The starting design was a 126-residue nanobody that sat against a helix of its target, the polyhydroxyalkanoic acid system protein from Sphingomonadales, with its CDR3 loop reaching across to nearby strands.

Target sequence: MATPTVIDIPHTLGRDEAIRRMERGVGKLASHIPGGAATVTHSWPSAERLALTVATMGVEVPCTVDAEDNRLRVTLHLPGMVSLMSGPIAAIVEKQGERLMLDDKADRTI

Starting nanobody: QVQLQESGGGLVQPGGSLRLSCAASGFTYDNYVDYWVRQAPEKGLEWVSTIDESGDRTYYKDSVKGRFTVSRDNAKNTLYLQMNSLKPEDAAQYYCAKIDVDEGLPRLLAGGLGYRGQGTQVTVSS

Backbone model:
């Protein structure tokens, strides 16, 4: 039984704004997978919990993102050999989540 | 042409110290997570330590926490691993690696490493 990898991503937005950013970001996450060899499915088991499954190369990674007032809590269920790389995986996830929580500014104008 | 070159390995007694360096060249911008992996004979690669591009966040495998310190010198494009209180089980070929923050997750999930150097040998003997 593998211990899940938990990443806490701090923010100062409050839970409701964090949820809104998660809603906007989930569509963009699917489009950021290069090469087209991976799929992302998602659902919302509750208002504050996003459930994702990333599937690539015969590997499925279930994960959840819980929005809280001052953090996102990401839980990854990394399979077998992939769990050996939990460190760099956690670092990437933390940086991407931090970028998702940045303020929307004029440099994002279409 | 990007390159990573490790150095600083060697022979050390149990309880001794080494500092590994990883010189990066050819990278035109910094959007990478840097990390150290190691491989002992007859074993797969084992992640050791990770540092983000800013240097603000560090991550360690539990068995090396308190003994190893990862750091970066962005002016020199160099990654370091300070290894203290070395044990026989730390003996391995050590590699530095860089993985792109935006494109790296699918590669890691598929078993890739991103960019990796040729490695430097650490031997711990009594």
């Amino acid at each position: 039984m593998a211990t899940p990898t938990v990443i806490d991503i701090p923010h100062t937005l409050g839970r409701d704004e964090a949820i809104r950013r998660m809603e906007r970001g989930v569509g963009k996450l699917a489009s950021h997978i290069p090469g087209g060899a991976a799929t992302v499915t998602h659902s919302w088991p509750s208002a504050e919990r996003l459930a994702l499954t990333v599937a690539t190369m015969g590997v499925e990674v279930p994960c959840t993102v819980d929005a809280e007032d001052n953090r996102l809590r990401v839980t990854l269920h990394l399979p077998g050999m992939v769990s050996l790389m939990s460190g760099p995986i956690a670092a990437i996830v933390e940086k991407q989540g931090e970028r998702l929580m940045l303020d929307d500014k004029a440099d994002r104008t279409i | 042409q990007v390159q990573l070159q490790e150095s600083g390995g060697g022979l050390v007694q149990p309880g001794g110290s080494l500092r590994l360096s990883c010189a990066a060249s050819g990278f035109t911008y910094d959007n990478y997570v840097d990390y150290w992996v190691r491989q002992a004979p007859e074993k797969g690669l084992e992640w050791v330590s990770t540092i983000d591009e800013s240097g603000d966040r560090t991550y360690y495998k539990d068995s090396v926490k308190g003994r190893f310190t990862v750091s970066r010198d962005n002016a020199k494009n160099t990654l370091y691993l300070q290894m203290n209180s070395l044990k026989p089980e730390d003996a391995a070929q050590y590699y530095c690696a860089k993985i792109d923050v935006d494109e790296g997750l699918p590669r890691l999930l598929a078993g890739g490493l991103g960019y990796r150097g040729q490695g430097t040998q650490v031997t711990v003997s009594s």

All structures and changes in binding were computed predictions, and none was measured experimentally. Numbering runs sequentially along each chain, without an antibody scheme, and all substitutions were in the nanobody.

Nanobody Tyr35, Val37 and Trp47 gathered around target Met85 at one end of the helix. Farther along, nanobody Glu53, Arg57 and Asp102 formed salt bridges with a charged stretch comprising target Glu94, Lys95, Glu98 and Arg99. Leucines of CDR3 met target Ile89 on the helix and Val54, Thr56 and Val61 on the strands.

The first design combined p.Tyr35Trp, p.Thr50His and p.Tyr59Val, and predicted affinity decreased. Trp35 kept target Pro88 but lost Met85, His50 touched target Ala91 instead of Gly87, and Val59 lacked the hydroxyl that had hydrogen-bonded to target Glu94. Any of these changes could have contributed.

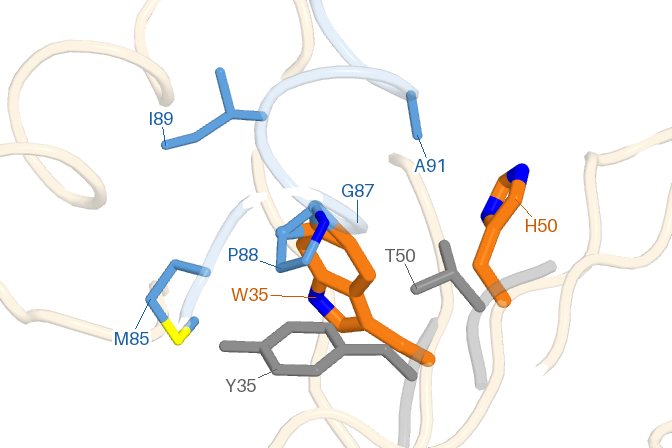
Substitutions p.Tyr35Trp and p.Thr50His are shown near target Met85, Gly87, Pro88 and Ala91, with old side chains gray, new ones orange and target residues blue. Here and below, any dashes link polar atoms that lie close in one sampled model; the description keeps to bonds found in a majority of the models.

Pairing p.Gly104Leu with p.Leu113Lys was predicted to be severely damaging. Gly104 had grazed target Ile92, and Leu113 had rested on target Met85. The variant could not be placed reliably, so a less flexible loop and a charge beside methionine remained only possible explanations.

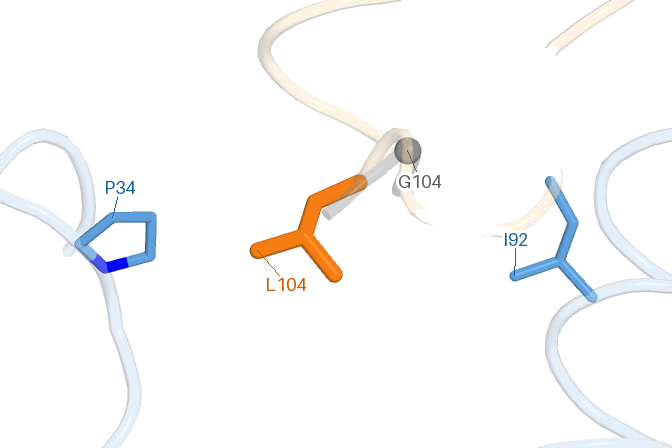
Substitution p.Gly104Leu is shown with target Pro34 and Ile92.

With p.Arg57Gly, p.Leu108Tyr and p.Leu109Pro, the nanobody was far less likely to bind, by the model. No dependable complex emerged. Glycine could not retain the arginine's salt bridges to target Glu94 and Glu98, and replacing both leucines may have disturbed packing against helix and strands together.

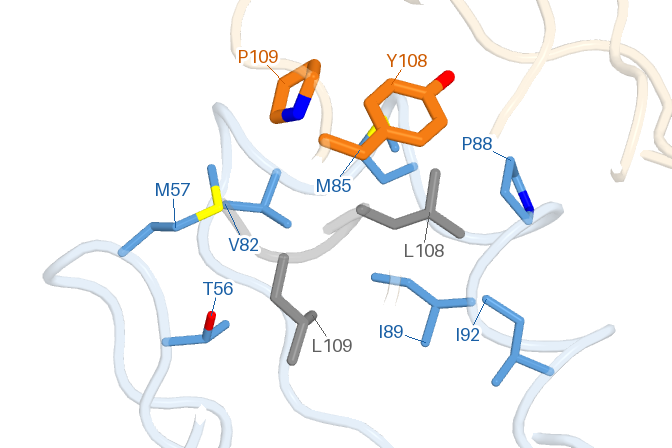
Substitutions p.Leu108Tyr and p.Leu109Pro appear with target Thr56, Pro88 and Ile89.

The combination of p.Arg57Tyr and p.Asp102Glu was expected to reduce affinity. Glu102 preserved the salt bridge to target Arg99, whereas Tyr57 offered packing and a hydrogen bond to target Glu98 in place of ionic pairing with Glu94 and Glu98. This suggested that the acidic patch preferred a positive partner.

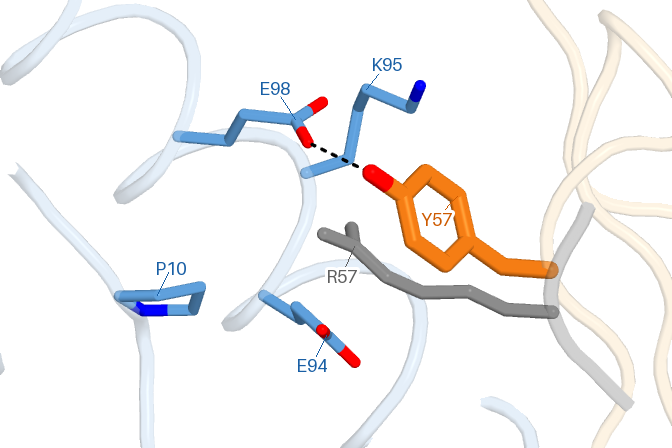
Substitution p.Arg57Tyr is drawn beside target Glu94, Lys95 and Glu98.

For p.Asp52Ser with p.Val101Asp, the predicted effect was negative. Asp101 gained salt bridges to target Lys95 and Arg99, but nanobody Asn31 lost its hydrogen bond to that arginine, and some packing against target Ile92 and Val61 disappeared. Ser52 made no lasting contact. The added charge pairs apparently did not repay these losses.

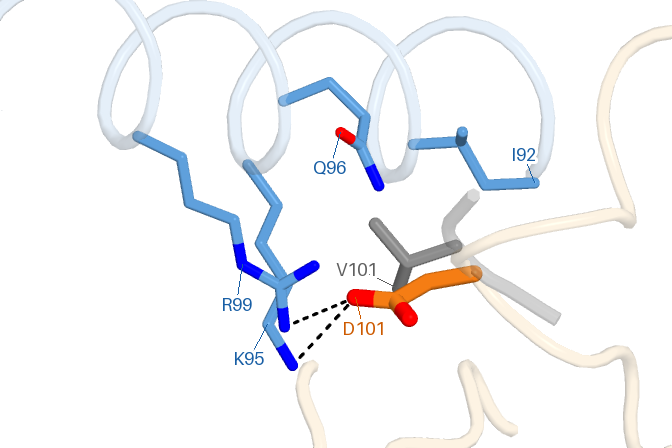
Substitution p.Val101Asp is shown with target Lys95, Gln96 and Arg99.

Predicted affinity decreased sharply with p.Tyr35Leu, p.Thr50Ile and p.Leu109Thr, and the binding geometry was uncertain. Isoleucine may have crowded the helix at target Gly87, while the smaller, more polar Thr109 may have covered target Val54 and Val61 poorly.

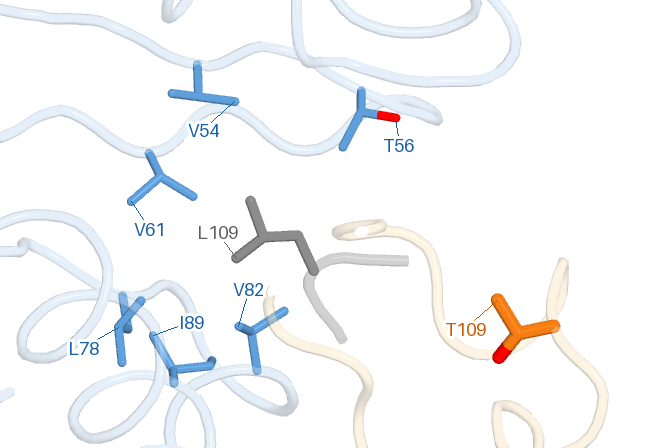
Substitution p.Leu109Thr is overlaid on the earlier design's pose, near target Val54, Thr56 and Val61.

A design carrying p.Tyr35Leu and p.Leu108Val was predicted to be tolerated, with little change either way. Leu35 kept target Pro88 and released Met85, while Val108 kept target Ile89 and exchanged Pro88 for Met85. The smaller hydrophobic residues thus seemed to cover the same patch between them. The starting nanobody remained the best design so far.

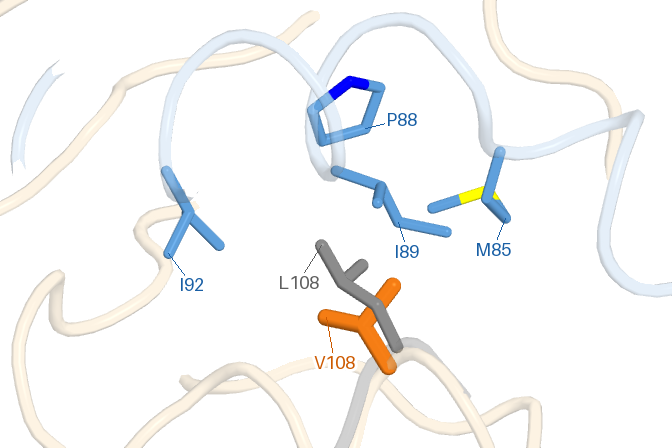
Substitution p.Leu108Val appears with target Met85, Pro88 and Ile89.

Together, p.Val101Ile, p.Leu109Tyr and p.Ala110Ser were expected to enhance affinity. Tyr109 gave up target Thr56 but retained Val54 and Val61 and reached Val82 and Ile89, its larger ring spanning strands and helix. Ile101 kept the backbone hydrogen bond to target Gln96 and added packing against Arg99, while Ser110 only brushed target Thr56 and Met57. Nanobody Leu105 also gained target Ile92 and Val93. Fuller hydrophobic packing was a plausible cause, and all three substitutions were carried forward.

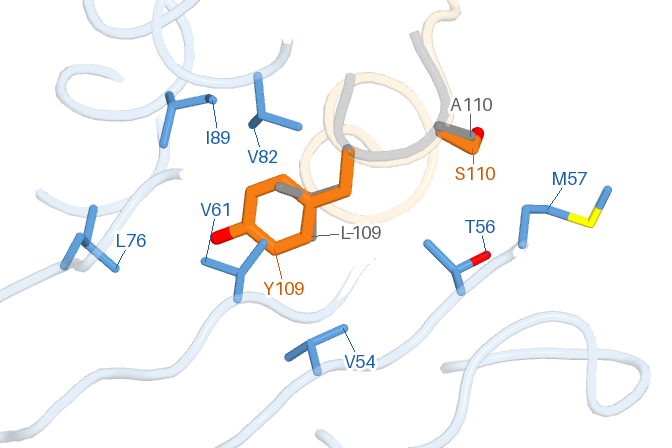
Substitutions p.Leu109Tyr and p.Ala110Ser are shown among target Val54, Met57, Val61, Val82 and Ile89.

On that background, p.Pro106Leu was predicted to be advantageous. Proline had touched target Ile33, whereas leucine lay against target Ala38 and Thr56. Its longer reach or freer backbone probably suited this edge of the site, even though nanobody Asp52 lost a salt bridge to target Lys95. This became the best design so far.

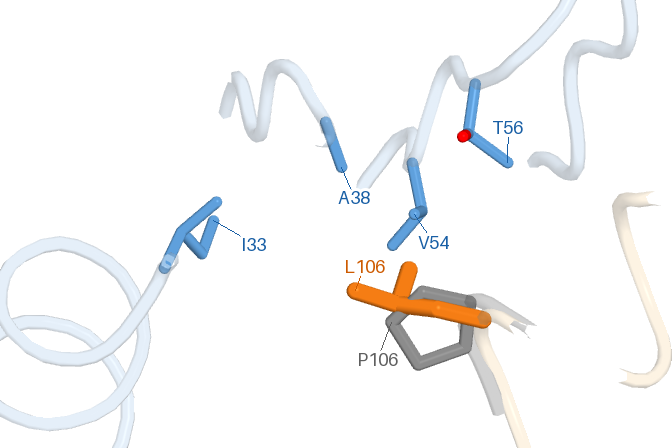
Substitution p.Pro106Leu is drawn with target Ile33, Ala38 and Thr56.

The predicted effect of p.Arg57Tyr, p.Leu106Gly and p.Ser110Leu was strongly negative. The design removed the arginine that paired with target Glu94 and Glu98, stripped away the side chain against target Ala38 and added bulk beside target Met57. Without a trustworthy structure, the cause stayed open.

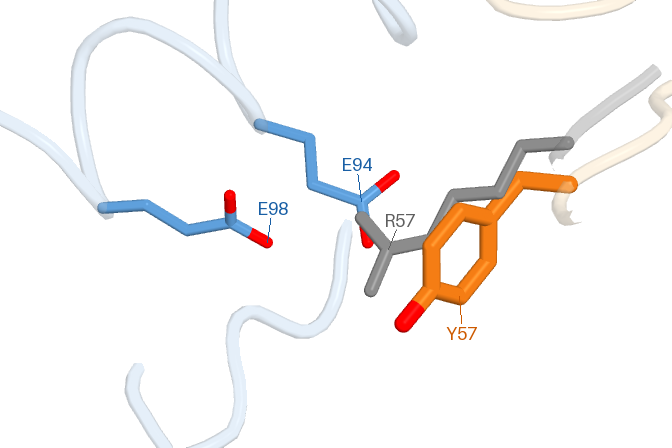
Substitution p.Arg57Tyr appears beside target Glu94 and Glu98.

Introducing p.Thr50Ile and p.Asp102Ala made binding much less likely, by the model, and left no reliable arrangement to inspect. Alanine removed a charge that had paired with target Arg99 in the starting design. Isoleucine again might have fitted poorly against target Gly87, although it was never tested alone.

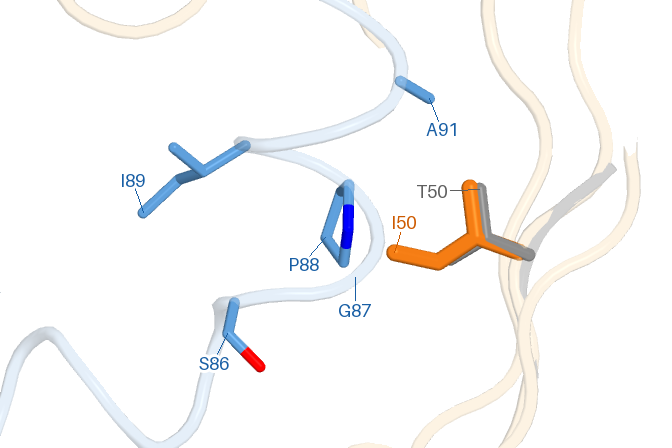
Substitution p.Thr50Ile is overlaid on the earlier design's pose, near target Gly87, Pro88 and Ala91.

Substitutions p.Leu108Ile and p.Ser110Leu were expected to reduce affinity greatly. Ile108 held target Met85 and Ile89 but lost Pro88, and Leu110 merely skimmed target Met57, against which serine had by then settled. Nanobody Leu106 also lost target Ala38, and Tyr109 lost target Ile89. The loop's fit appeared to depend on shape as well as hydrophobicity.

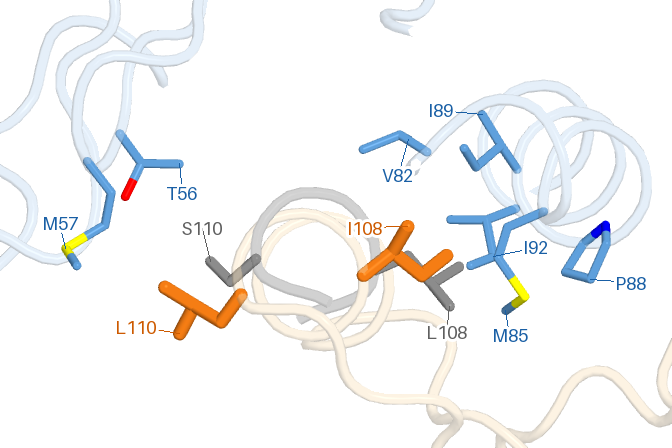
Substitutions p.Leu108Ile and p.Ser110Leu are shown with target Met57, Met85, Pro88 and Ile89.

With p.Glu53Asp and p.Gly112Asp, predicted affinity increased. In the best design so far, Glu53 had only leaned against target Lys95. The shorter Asp53 formed salt bridges to both Lys95 and Arg99, and nanobody Asp52 regained its bridge to that lysine. Better placement of the carboxylate was a likely explanation, although Asp112, which made no steady contact, could have acted indirectly. Both substitutions were retained.

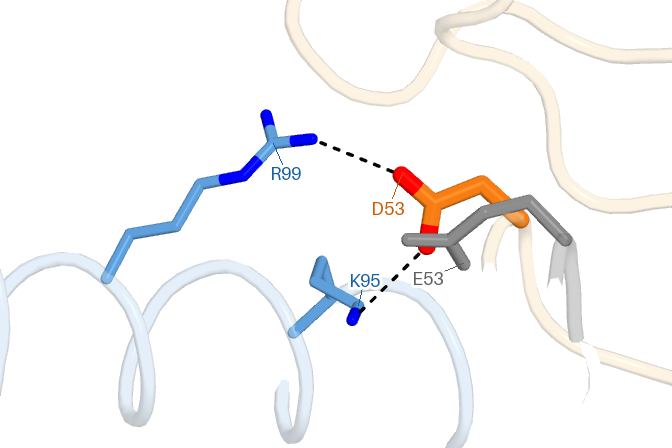
Substitution p.Glu53Asp is drawn with target Lys95 and Arg99.

The reversion p.Tyr109Leu was predicted to be damaging. Leucine still touched target Val54 and Val61 but no longer reached Val82 or Ile89, and nanobody Leu105 lost target Ile89 and Ile92. This single substitution isolated the tyrosine's contribution and suggested that it also supported neighbouring packing.

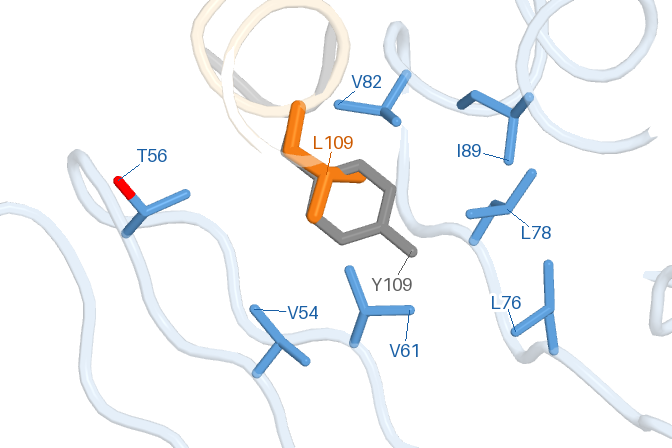
Substitution p.Tyr109Leu appears among target Val54, Val61, Val82 and Ile89.

A design with p.Thr50Gln, p.Tyr109Phe and p.Ser110Arg was less likely to bind, by the model. Gln50 gained a hydrogen bond to the backbone of target Gly87, and Arg110 lay against target Thr56 and Met57. However, Phe109 lost target Val82, and nanobody Val33 lost target Pro88. These mixed changes did not clearly explain the result.

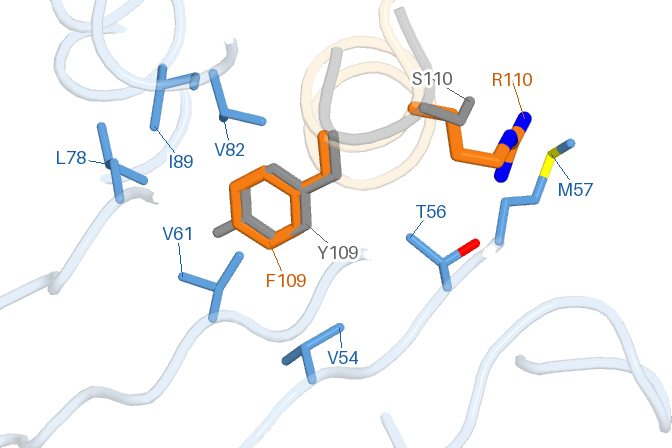
Substitutions p.Tyr109Phe and p.Ser110Arg are shown with target Thr56, Met57, Val82 and Ile89.

Combining the reversions p.Asp53Glu, p.Ile101Val and p.Tyr109Leu decreased predicted affinity steeply. Glu53 lacked the salt bridges to target Lys95 and Arg99, Val101 no longer touched that arginine, and Leu109 reached only target Thr56 and Val61. The decline exceeded that for p.Tyr109Leu alone, implying that Asp53, Ile101 or both also mattered.

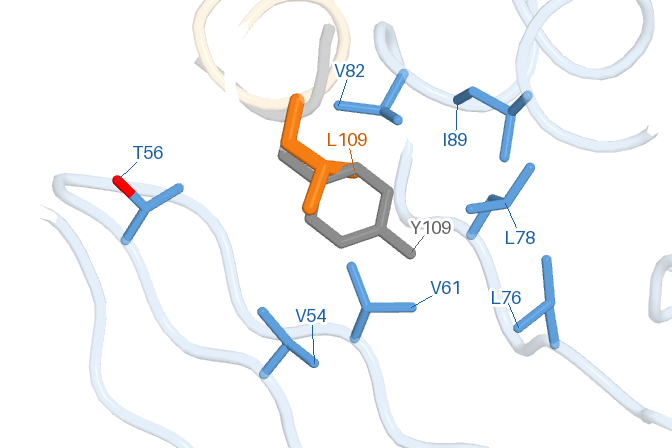
Substitution p.Tyr109Leu is drawn with target Val54, Thr56, Val61, Val82 and Ile89.

The set p.Ser54Asp, p.Tyr59Arg and p.Tyr109Glu was predicted to be highly damaging. Asp54 and Arg59 made new salt bridges to target Lys95 and Glu94, respectively, but Arg59 lost target Ala91, and Glu109 kept only target Val61. Placing a carboxylate among hydrophobic residues probably outweighed the ionic gains.

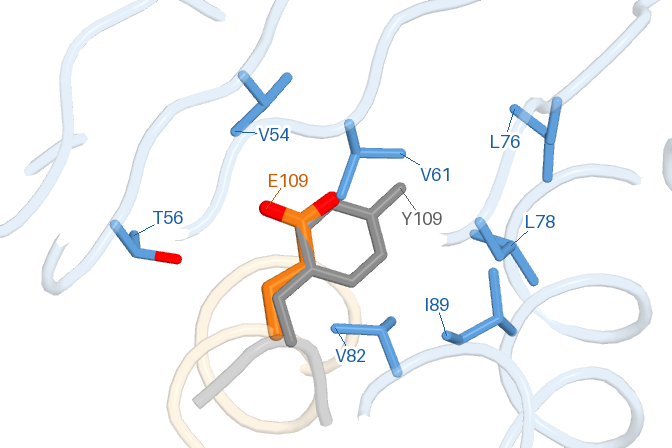
Substitution p.Tyr109Glu appears with target Val54, Val61, Val82 and Ile89.

The best design overall carried p.Glu53Asp, p.Val101Ile, p.Pro106Leu, p.Leu109Tyr, p.Ala110Ser and p.Gly112Asp, and its predicted affinity was far above that of the starting nanobody.

Final nanobody: QVQLQESGGGLVQPGGSLRLSCAASGFTYDNYVDYWVRQAPEKGLEWVSTIDDSGDRTYYKDSVKGRFTVSRDNAKNTLYLQMNSLKPEDAAQYYCAKIDIDEGLLRLYSGDLGYRGQGTQVTVSS

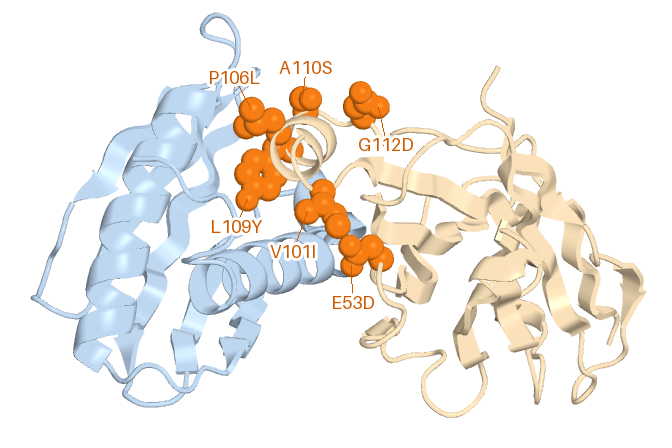
The whole final complex is shown with the target pale blue, the nanobody pale orange and the side chains that differ from the start as orange spheres.

The predictions favored a binder that filled the hydrophobic surface between the target's helix and strands while matching the helix's charges. In the nanobody, that meant tyrosine at 109 to span target Val54, Val61, Val82 and Ile89, supported by leucines at 105 and 106, a well-fitting aliphatic residue at 108 and a small one at 110. Nanobody Val37, Trp47 and Leu113 covered target Met85. At the charged end, the favored design set Asp52, Asp53 and Ile101 against the target's Lys95 and Arg99 patch, and Arg57 and Tyr59 against its Glu94 and Glu98 patch.

The predictions disfavored leucine in place of Tyr109. On evidence from combined substitutions only, they also argued against a charge at 109, larger residues at 50 or 110, and loss of Arg57. Additional salt bridges did not improve predicted binding in designs that also gave up hydrophobic packing.